# Shaping a minibinder against a CIA30 family protein

The target is a CIA30 family protein from Flavobacterium, or possibly one domain of it.

Target sequence: MKPFLIFDFNLKSDLLNWKIVNDAVMGGMSESKFYLNPNGEGTFEGKVSLENNGGFCAVKYNFELLILKDATHFCIRIKGDDKQYQFRVKTHRTDSHSYVFPFQTTTDWQTIEIPITELYPAFRGQKLNQPNYDGSNLEEITFLIGNKKEETFRLLIDSIEVK

Starting binder sequence: DLELYATNLYLQVEFAQNIDPKALSRALIRFIKLADKAGLPPSEIKSQVESIYEDVLKKVPEDRKEAIRESYKEVEEALKEVQ

The two are predicted to dock like this:
């Protein structure tokens, strides 16, 4: 498959369809922001708190159905902070389960290549006993941090592709 | 918005280290009210709420399960109100 840009961050990018998903439903205290920095890079940063049933920060991007024909990998160009994050996708945005790929970051720019066949289905903390992501339909992408500890975090995102 | 609220609730159940029984019950009662307002049938609301409750029971230590069961009585009352 030819590389296809799902989202390319630059100074003119519109982040309207990116939404912070915080842990406040049961009173969690985590805080995060998502914005463009002066270099036009998507910046996901904040503080994860374990207090009051908390423990994660996430930012999700919803878009019109994308049909992935013969795709093999997602590729994300990111610069992290030596912490672990999750890349999550949904086939349909109303699905309860997500397909998950944990990835480790460094403090340098890197491209994470995510094999579509390694995205495993999960729901409410349980890995489901069903096939991994089939790479057909895509309506949602999420970046999440939840490492069972209190921490500050900062993830820069330059591009999200599928190939 | 029911979809966003449910997503947040599912993730919070996933990542919470120590689930406060009363916080869970309040969140489930709000889910019931939002789902009812959104037009979900009562049987579907009950099914989803019970599924969340059972998942929480599976993940908490045995000595904490009774507190979760006790706080769930308020959720059961809320489920009756939508039927």
């Amino acid at each position: 498959m030819k590389p296809f840009l799902i989202f390319d961050f630059n100074l003119k990018s519109d982040l309207l369809n990116w939404k912070i998903v915080n842990d406040a439903v049961m009173g969690g205290m985590s805080e995060s922001k998502f914005y463009l920095n002066p270099n036009g890079e998507g910046t996901f940063e904040g503080k994860v708190s374990l207090e009051n049933n908390g423990g994660f920060c996430a930012v999700k991007y919803n878009f019109e159905l994308l049909i992935l024909k013969d795709a093999t990998h997602f590729c994300i160009r990111i610069k992290g902070d030596d912490k672990q994050y999750q890349f999550r996708v949904k086939t349909h945005r109303t699905d309860s389960h997500s397909y998950v790929f944990p990835f480790q970051t460094t403090t340098d720019w890197q491209t994470i290549e995510i094999p579509i066949t390694e995205l495993y289905p999960a729901f409410r903390g349980q890995k489901l006993n069903q096939p991994n992501y089939d790479g057909s339909n895509l309506e949602e992408i999420t970046f999440l941090i939840g490492n069972k500890k209190e921490e500050t975090f900062r993830l820069l995102i330059d591009s999200i592709e599928v190939k | 918005d029911l979809e966003l609220y449910a997503t947040n609730l599912y993730l919070q159940v996933e990542f919470a280290q120590n689930i406060d029984p009363k916080a869970l019950s309040r969140a489930l009662i709000r889910f019931i009210k939002l789902a009812d307002k959104a037009g979900l049938p009562p049987s579907e609301i009950k099914s989803q709420v019970e599924s969340i409750y059972e998942d929480v029971l599976k993940k908490v230590p045995e000595d904490r399960k009774e507190a979760i069961r006790e706080s769930y009585k308020e959720v059961e009352e809320a489920l009756k109100e939508v039927q």

All structures and outcomes here are computed predictions about the interface, and none rests on an experiment.

## 1. Glu14→Asn

The first candidate, Glu14→Asn, scores below the starting design, which remains the reference, the best design so far. On the binder's first helix, Glu14 forms a salt bridge with target Arg88 and lies against target Arg124 and Gly125. Asparagine keeps the latter neighbours and hydrogen-bonds to the Gly125 backbone, but gives up the bridge. A shorter, neutral side chain seems a poor partner for the arginine.

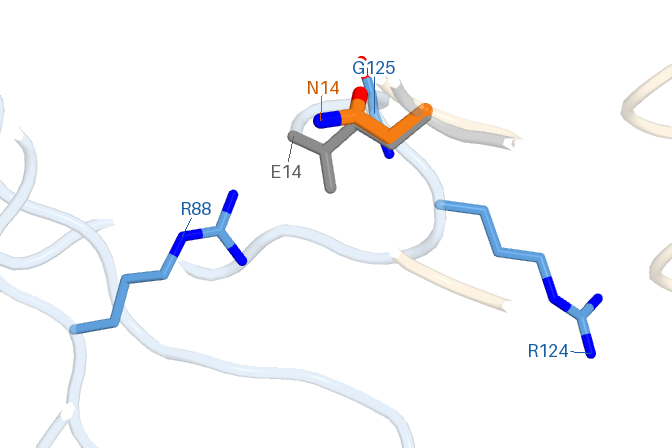
Glu14→Asn, with the old side chain in gray, the new one in orange and target Arg88, Arg124 and Gly125 in blue. Each close-up shows one of several predicted models, with close polar atoms joined by dashes; the description keeps to bonds found in a majority of the models.

## 2. Gln12→Tyr

With Gln12→Tyr, predicted affinity is lower. Binder Gln12, also on the first helix, hydrogen-bonds to the target backbone at the loop residues Asp23, Val25, Met26 and Asn53. Tyrosine still touches Met26 and Asn53 but makes none of these bonds. Loops often expose backbone groups, and an amide that both donates and accepts hydrogen bonds probably serves them better than a rigid phenol.

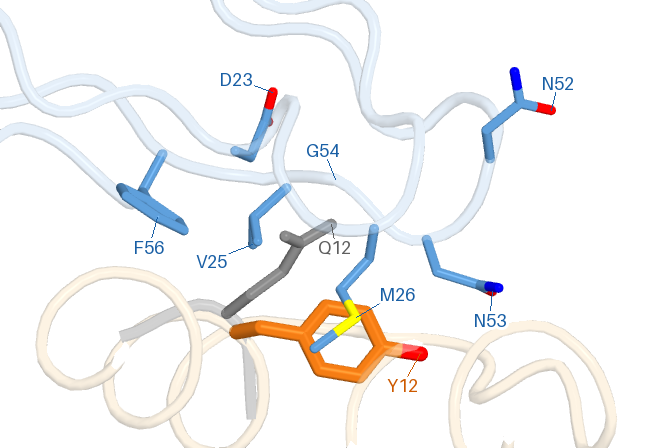
Gln12→Tyr among target Asp23, Val25, Met26, Asn53 and Phe56.

## 3. Tyr10→Ile

Tyr10→Ile scores about level with the reference and is not adopted. The tyrosine reaches from the first helix to target Ser96, Phe123 and Arg124, whereas isoleucine meets only Arg124. Binder Glu3 also comes near the like charge of target Glu140. Since neither change carries an evident cost, the aromatic ring appears to contribute little.

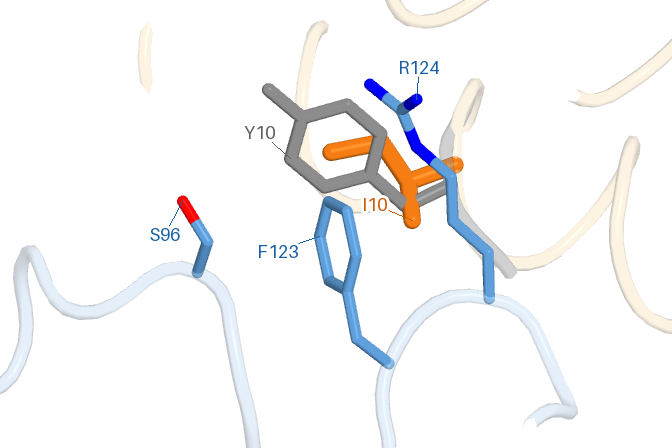
Tyr10→Ile beside target Ser96, Phe123 and Arg124.

## 4. Phe15→Asp

The Phe15→Asp candidate is far less likely to bind, by the model. At the end of the first helix, Phe15 covers a nonpolar patch made of target Gly55, Phe56, Leu144 and Gly146. With aspartate, the binder cannot be placed reliably. A likely reason is that a small carboxylate leaves this patch uncovered and is costly to withdraw from water.

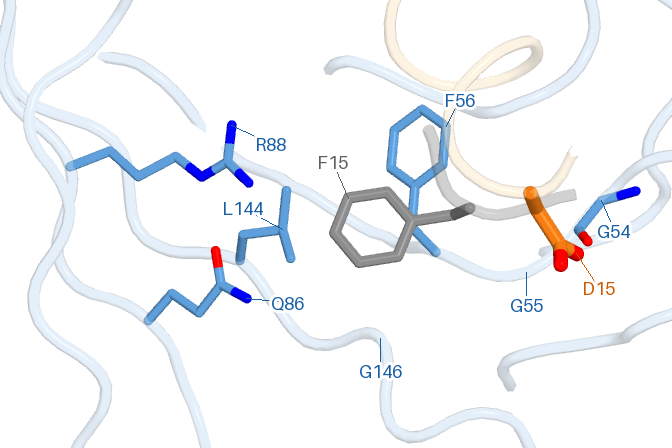
Phe15→Asp, laid onto the reference pose, near target Gly55, Phe56, Leu144 and Gly146.

## 5. Asp20→Thr

Predicted affinity is essentially unchanged by Asp20→Thr, so the reference stands. This binder residue, in the loop after the first helix, hydrogen-bonds to target Asn53 through its own backbone. Threonine preserves that bond and adds a side-chain bond to the same partner. The addition may simply trade against a bond to water.

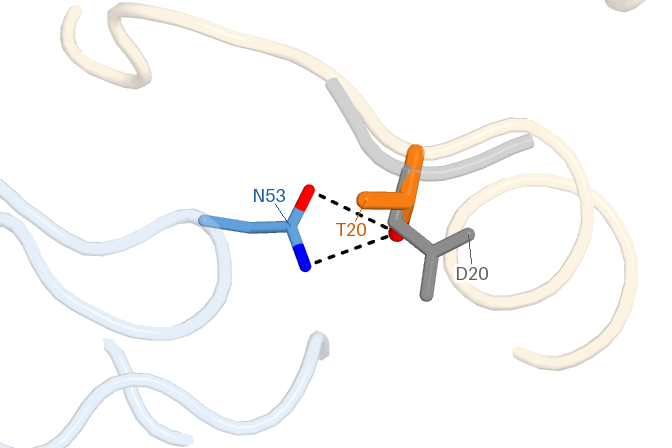
Asp20→Thr next to target Asn53.

## 6. Ala23→Leu

Ala23→Leu performs much like the reference in silico and is not carried forward. From the binder's second helix, alanine touches target Met26, and leucine extends to target Asn52 as well. Elsewhere, binder Tyr10 and Asp55 lose their packing against target Ser96 and Arg124, respectively. There seems to be room for a larger side chain here, with no net reward.

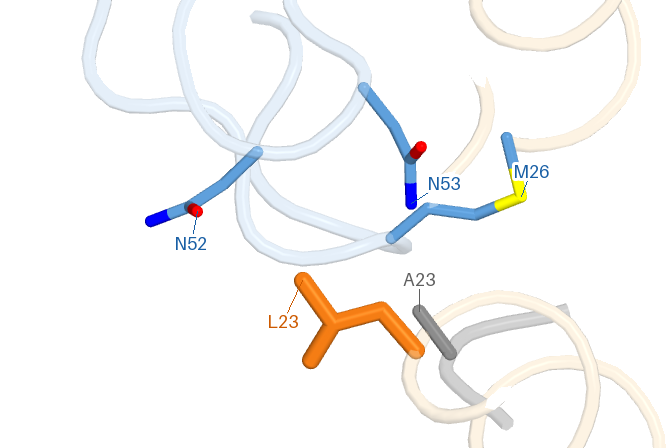
Ala23→Leu with target Met26, Asn52 and Asn53.

## 7. Leu11→Ile

Leu11→Ile scores far below the reference. Leu11 projects from the first helix onto target Phe56 and Leu144, sharing them with binder Phe15, while the isoleucine candidate yields no dependable model of the complex. The two residues are isomers, which points to shape as the cause. Isoleucine branches closer to the backbone and may be unable to present its carbons to the same surface.

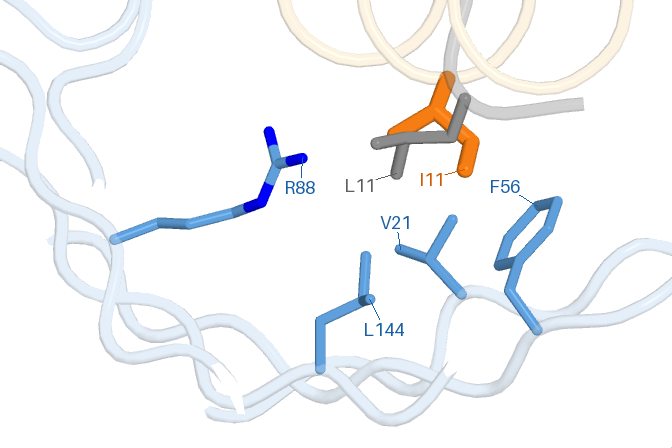
Leu11→Ile facing target Val21, Phe56, Arg88 and Leu144.

## 8. Ala16→Tyr

The candidate carrying Ala16→Tyr underperforms in silico. Just past the binder's first helix, alanine rests against target Asn53, and tyrosine does the same. The contacts do not explain the decline, although a large ring may be awkward so near the target loop.

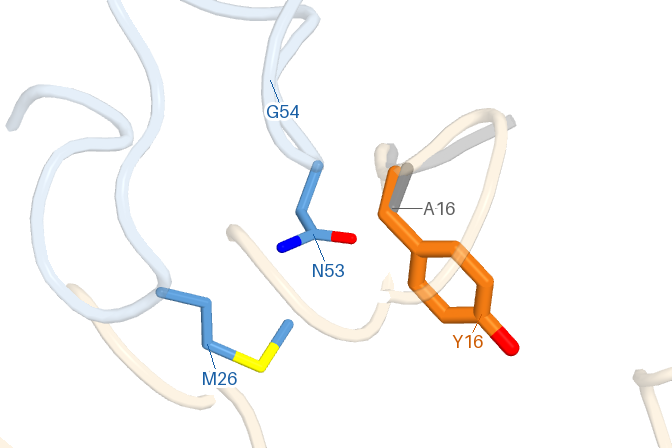
Ala16→Tyr alongside target Met26, Asn53 and Gly54.

## 9. Gln12→Met

Gln12→Met lowers predicted affinity. Methionine resembles glutamine in length and flexibility and stays against target Met26 and Asn53, but the hydrogen bonds to the target backbone vanish. New contacts from binder Phe15 to target Arg88 and from binder Gln17 to target Leu50 do not compensate. Taken with the tyrosine result, this suggests that the site needs the amide itself.

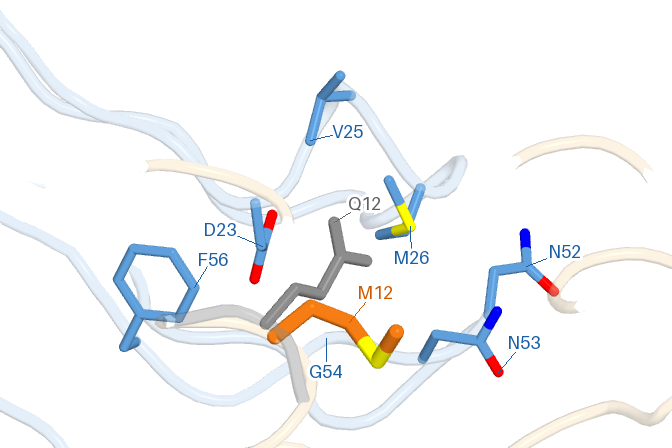
Gln12→Met amid target Asp23, Val25, Met26, Asn53 and Phe56.

## 10. Gln12→Lys

By the model, Gln12→Lys makes binding far less likely. No trustworthy bound arrangement emerges to compare with glutamine's hydrogen bonds. Lysine can donate such bonds but cannot accept them, and it would bring a charge between the target loops. Burying that charge could explain why it fares worse than the neutral replacements.

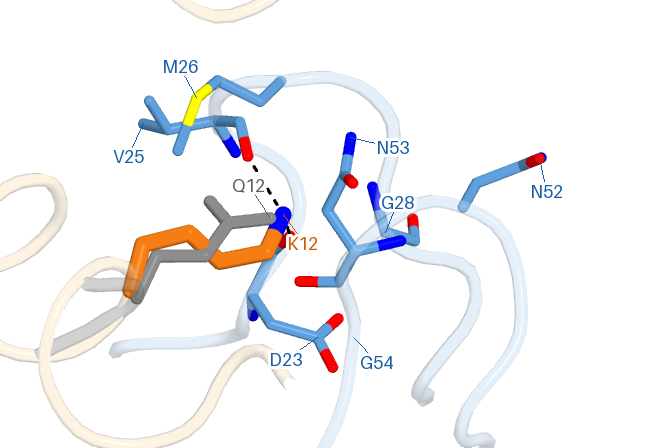
Gln12→Lys with target Asp23, Val25, Met26 and Asn53 around it.

## 11. Glu14→Tyr

Glu14→Tyr underperforms by a wide margin in silico. Tyrosine remains against target Arg124 and Gly125, but the salt bridge to target Arg88 is gone, and binder Tyr10 and Asp55 lose some packing. Asparagine also forfeits the bridge, at a smaller cost, so the ring's bulk probably adds to the penalty of losing the charge.

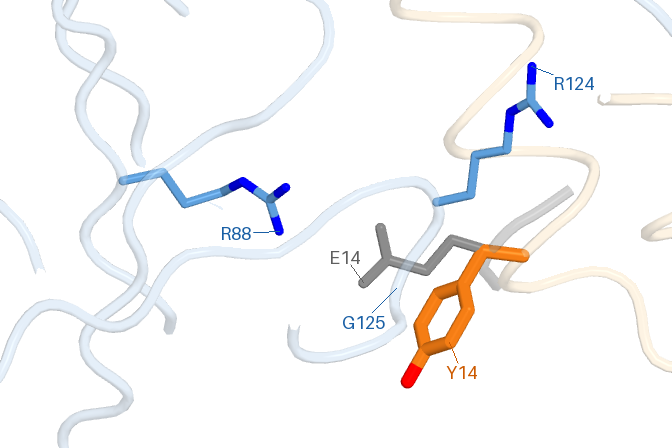
Glu14→Tyr near target Arg88, Arg124 and Gly125.

## 12. Asn8→Tyr

Predicted affinity is far lower with Asn8→Tyr. Midway along the first helix, Asn8 sits against target Val21 and Val25. The tyrosine candidate has no reliable placement, so its contacts are unknown. Valines might seem welcoming to an aromatic ring, but the space beside them may be too tight for one.

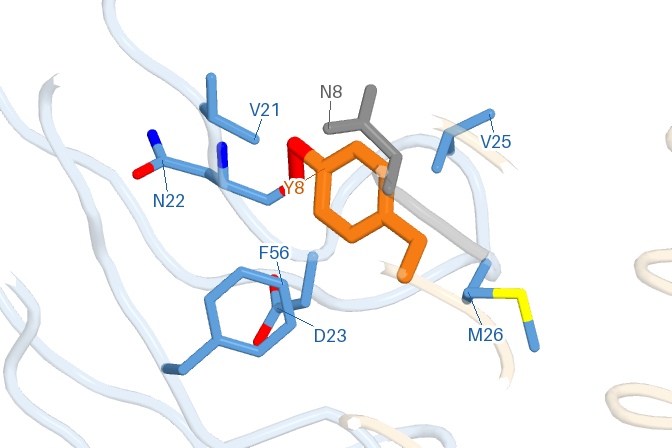
Asn8→Tyr beside target Val21, Asn22, Asp23 and Val25.

## 13. Ala16→Asn

Ala16→Asn scores on a par with the reference, which keeps its alanine. Asparagine retains the contact with target Asn53, bonds to its backbone and also reaches target Met26. Meanwhile, binder Gln12 loses its bonds to the backbone of target Val25, Met26 and Asn53. Gains and losses plausibly cancel, as though the neighbouring amides compete for the same loops.

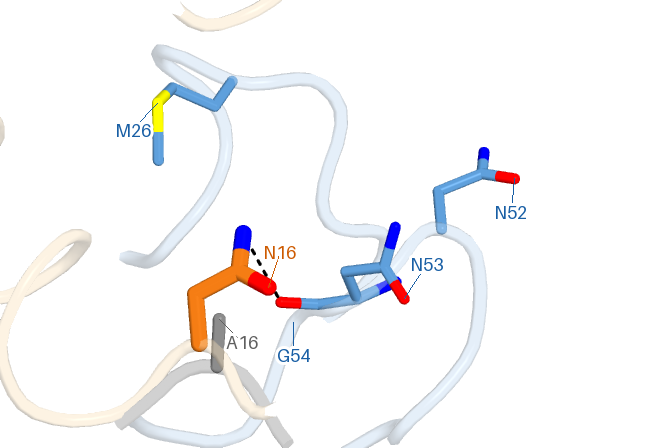
Ala16→Asn next to target Met26, Asn52, Asn53 and Gly54.

## 14. Glu3→Lys

The charge reversal Glu3→Lys leaves predicted affinity about where it was and is set aside. Near the start of the first helix, Glu3 lies against target Arg93, whereas lysine only grazes target Thr94. This edge of the interface seems forgiving, perhaps because a flexible side chain can turn toward solvent.

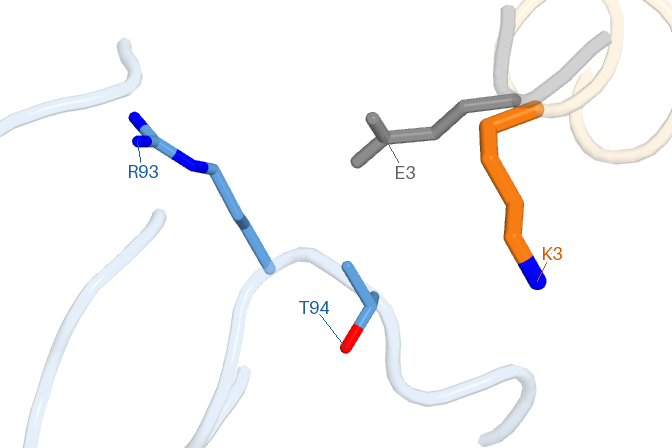
Glu3→Lys with target Arg93 and Thr94.

## 15. Asn8→Gln

Asn8→Gln scores far above the reference and takes its place. Where asparagine merely touches target Val21 and Val25, glutamine stays against Val21 and reaches target Asn22, hydrogen-bonding to both its backbone and its side chain. The extra methylene apparently brings the amide within range of new partners, without the bulk of the tyrosine tried here.

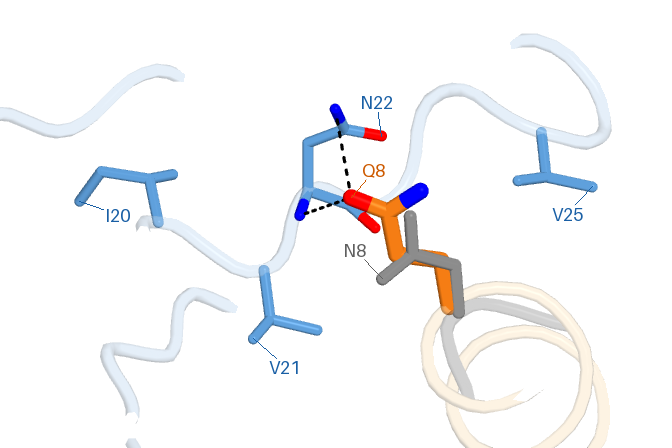
Asn8→Gln alongside target Ile20, Val21, Asn22 and Val25.

## 16. Glu14→Asp

Made in the reference that now carries Gln8, Glu14→Asp gives lower predicted affinity. Both acids form a salt bridge with target Arg88, lie against target Arg124 and Gly125, and bond to the Gly125 backbone. The contacts alone therefore leave the result unexplained. The shorter aspartate may reach the same partners with poorer geometry, and it is generally less favorable in a helix.

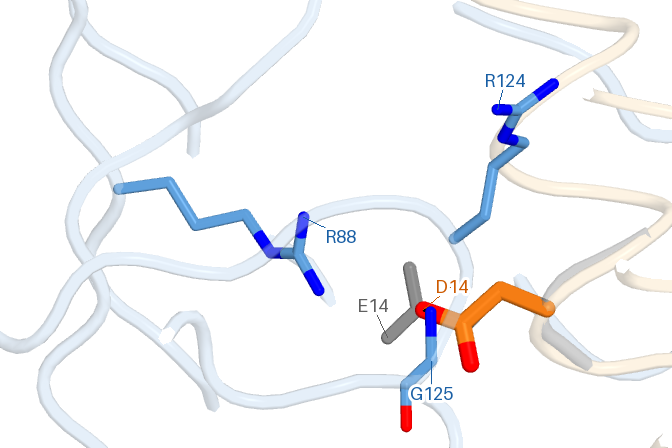
Glu14→Asp facing target Arg88, Arg124 and Gly125.

## 17. Tyr10→Asp

The Tyr10→Asp candidate outperforms the reference in silico, and the replacement is carried forward with Gln8. Aspartate gives up target Ser96, stays against target Phe123 and Arg124, and forms a salt bridge with that arginine. Binder Leu4 also gains contact with target Val21. Because isoleucine removes the ring without benefit, the gain most likely comes from the complementary charge.

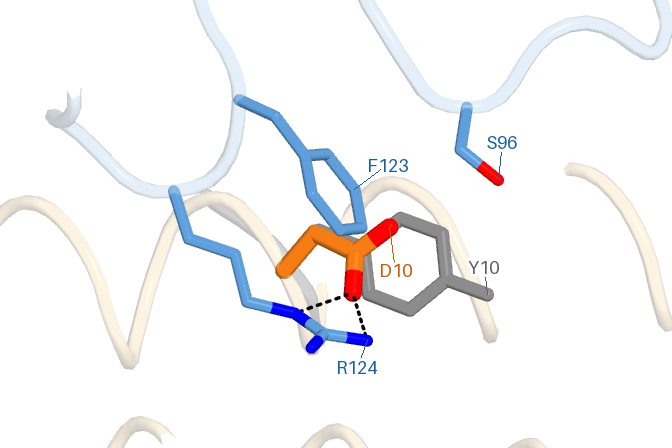
Tyr10→Asp near target Ser96, Phe123 and Arg124.

## 18. Val13→Gln

With Val13→Gln, binding is less likely by the model, and valine is kept. On the first helix, Val13 only brushes target Arg124. Glutamine makes fuller contact there, but a distant salt bridge between binder Asp1 and target Lys19 disappears. The longer side chain may shift how the helix sits, though the local contacts offer no clear cause.

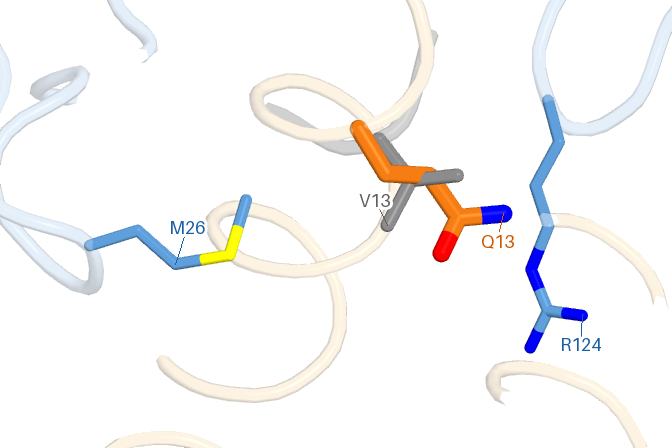
Val13→Gln with target Met26 and Arg124.

## The resulting design and the target's preferences

The best design overall is Asn8→Gln + Tyr10→Asp, with a predicted affinity far higher than that of the starting binder.

Final binder sequence: DLELYATQLDLQVEFAQNIDPKALSRALIRFIKLADKAGLPPSEIKSQVESIYEDVLKKVPEDRKEAIRESYKEVEEALKEVQ

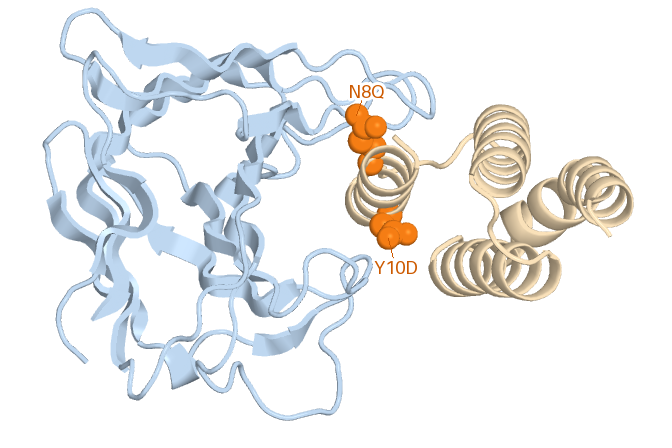
The whole final complex, with the target in pale blue, the binder in pale orange and the side chains from Asn8→Gln + Tyr10→Asp as orange spheres.

The predictions favor a binder whose first helix offers a distinct chemistry to each part of the site. For the nonpolar patch around target Phe56 and Leu144, they favor leucine at binder position 11 and phenylalanine at 15. Shape appears to matter along with hydrophobicity, since isoleucine at 11, like aspartate at 15, is heavily penalized.

Toward the target loops, the predictions favor glutamine at binder positions 8 and 12. Gln8 reaches target Asn22, while Gln12 bonds to the backbone of target Asp23, Val25, Met26 and Asn53. Asparagine seems too short at 8 and tyrosine too bulky. At 12, tyrosine, methionine and especially lysine are best avoided.

Opposite the target's arginines, the predictions favor acids: aspartate at binder position 10 for Arg124, and glutamate at 14 for Arg88. Position 14 appears to need both the charge and the full length of glutamate. Ser51, Ile52 and Asp55 on the binder's third helix also engage target Arg124, though their contribution is untested.

Binder positions 3, 20 and 23 tolerate the replacements tried, and position 16 accepts alanine or asparagine, but tyrosine at 16 and glutamine at 13 are disfavored. Added contact alone is a poor guide to predicted affinity here. The model favors keeping Leu11, Gln12, Glu14 and Phe15 intact while matching the reach and charge of positions 8 and 10 to the target.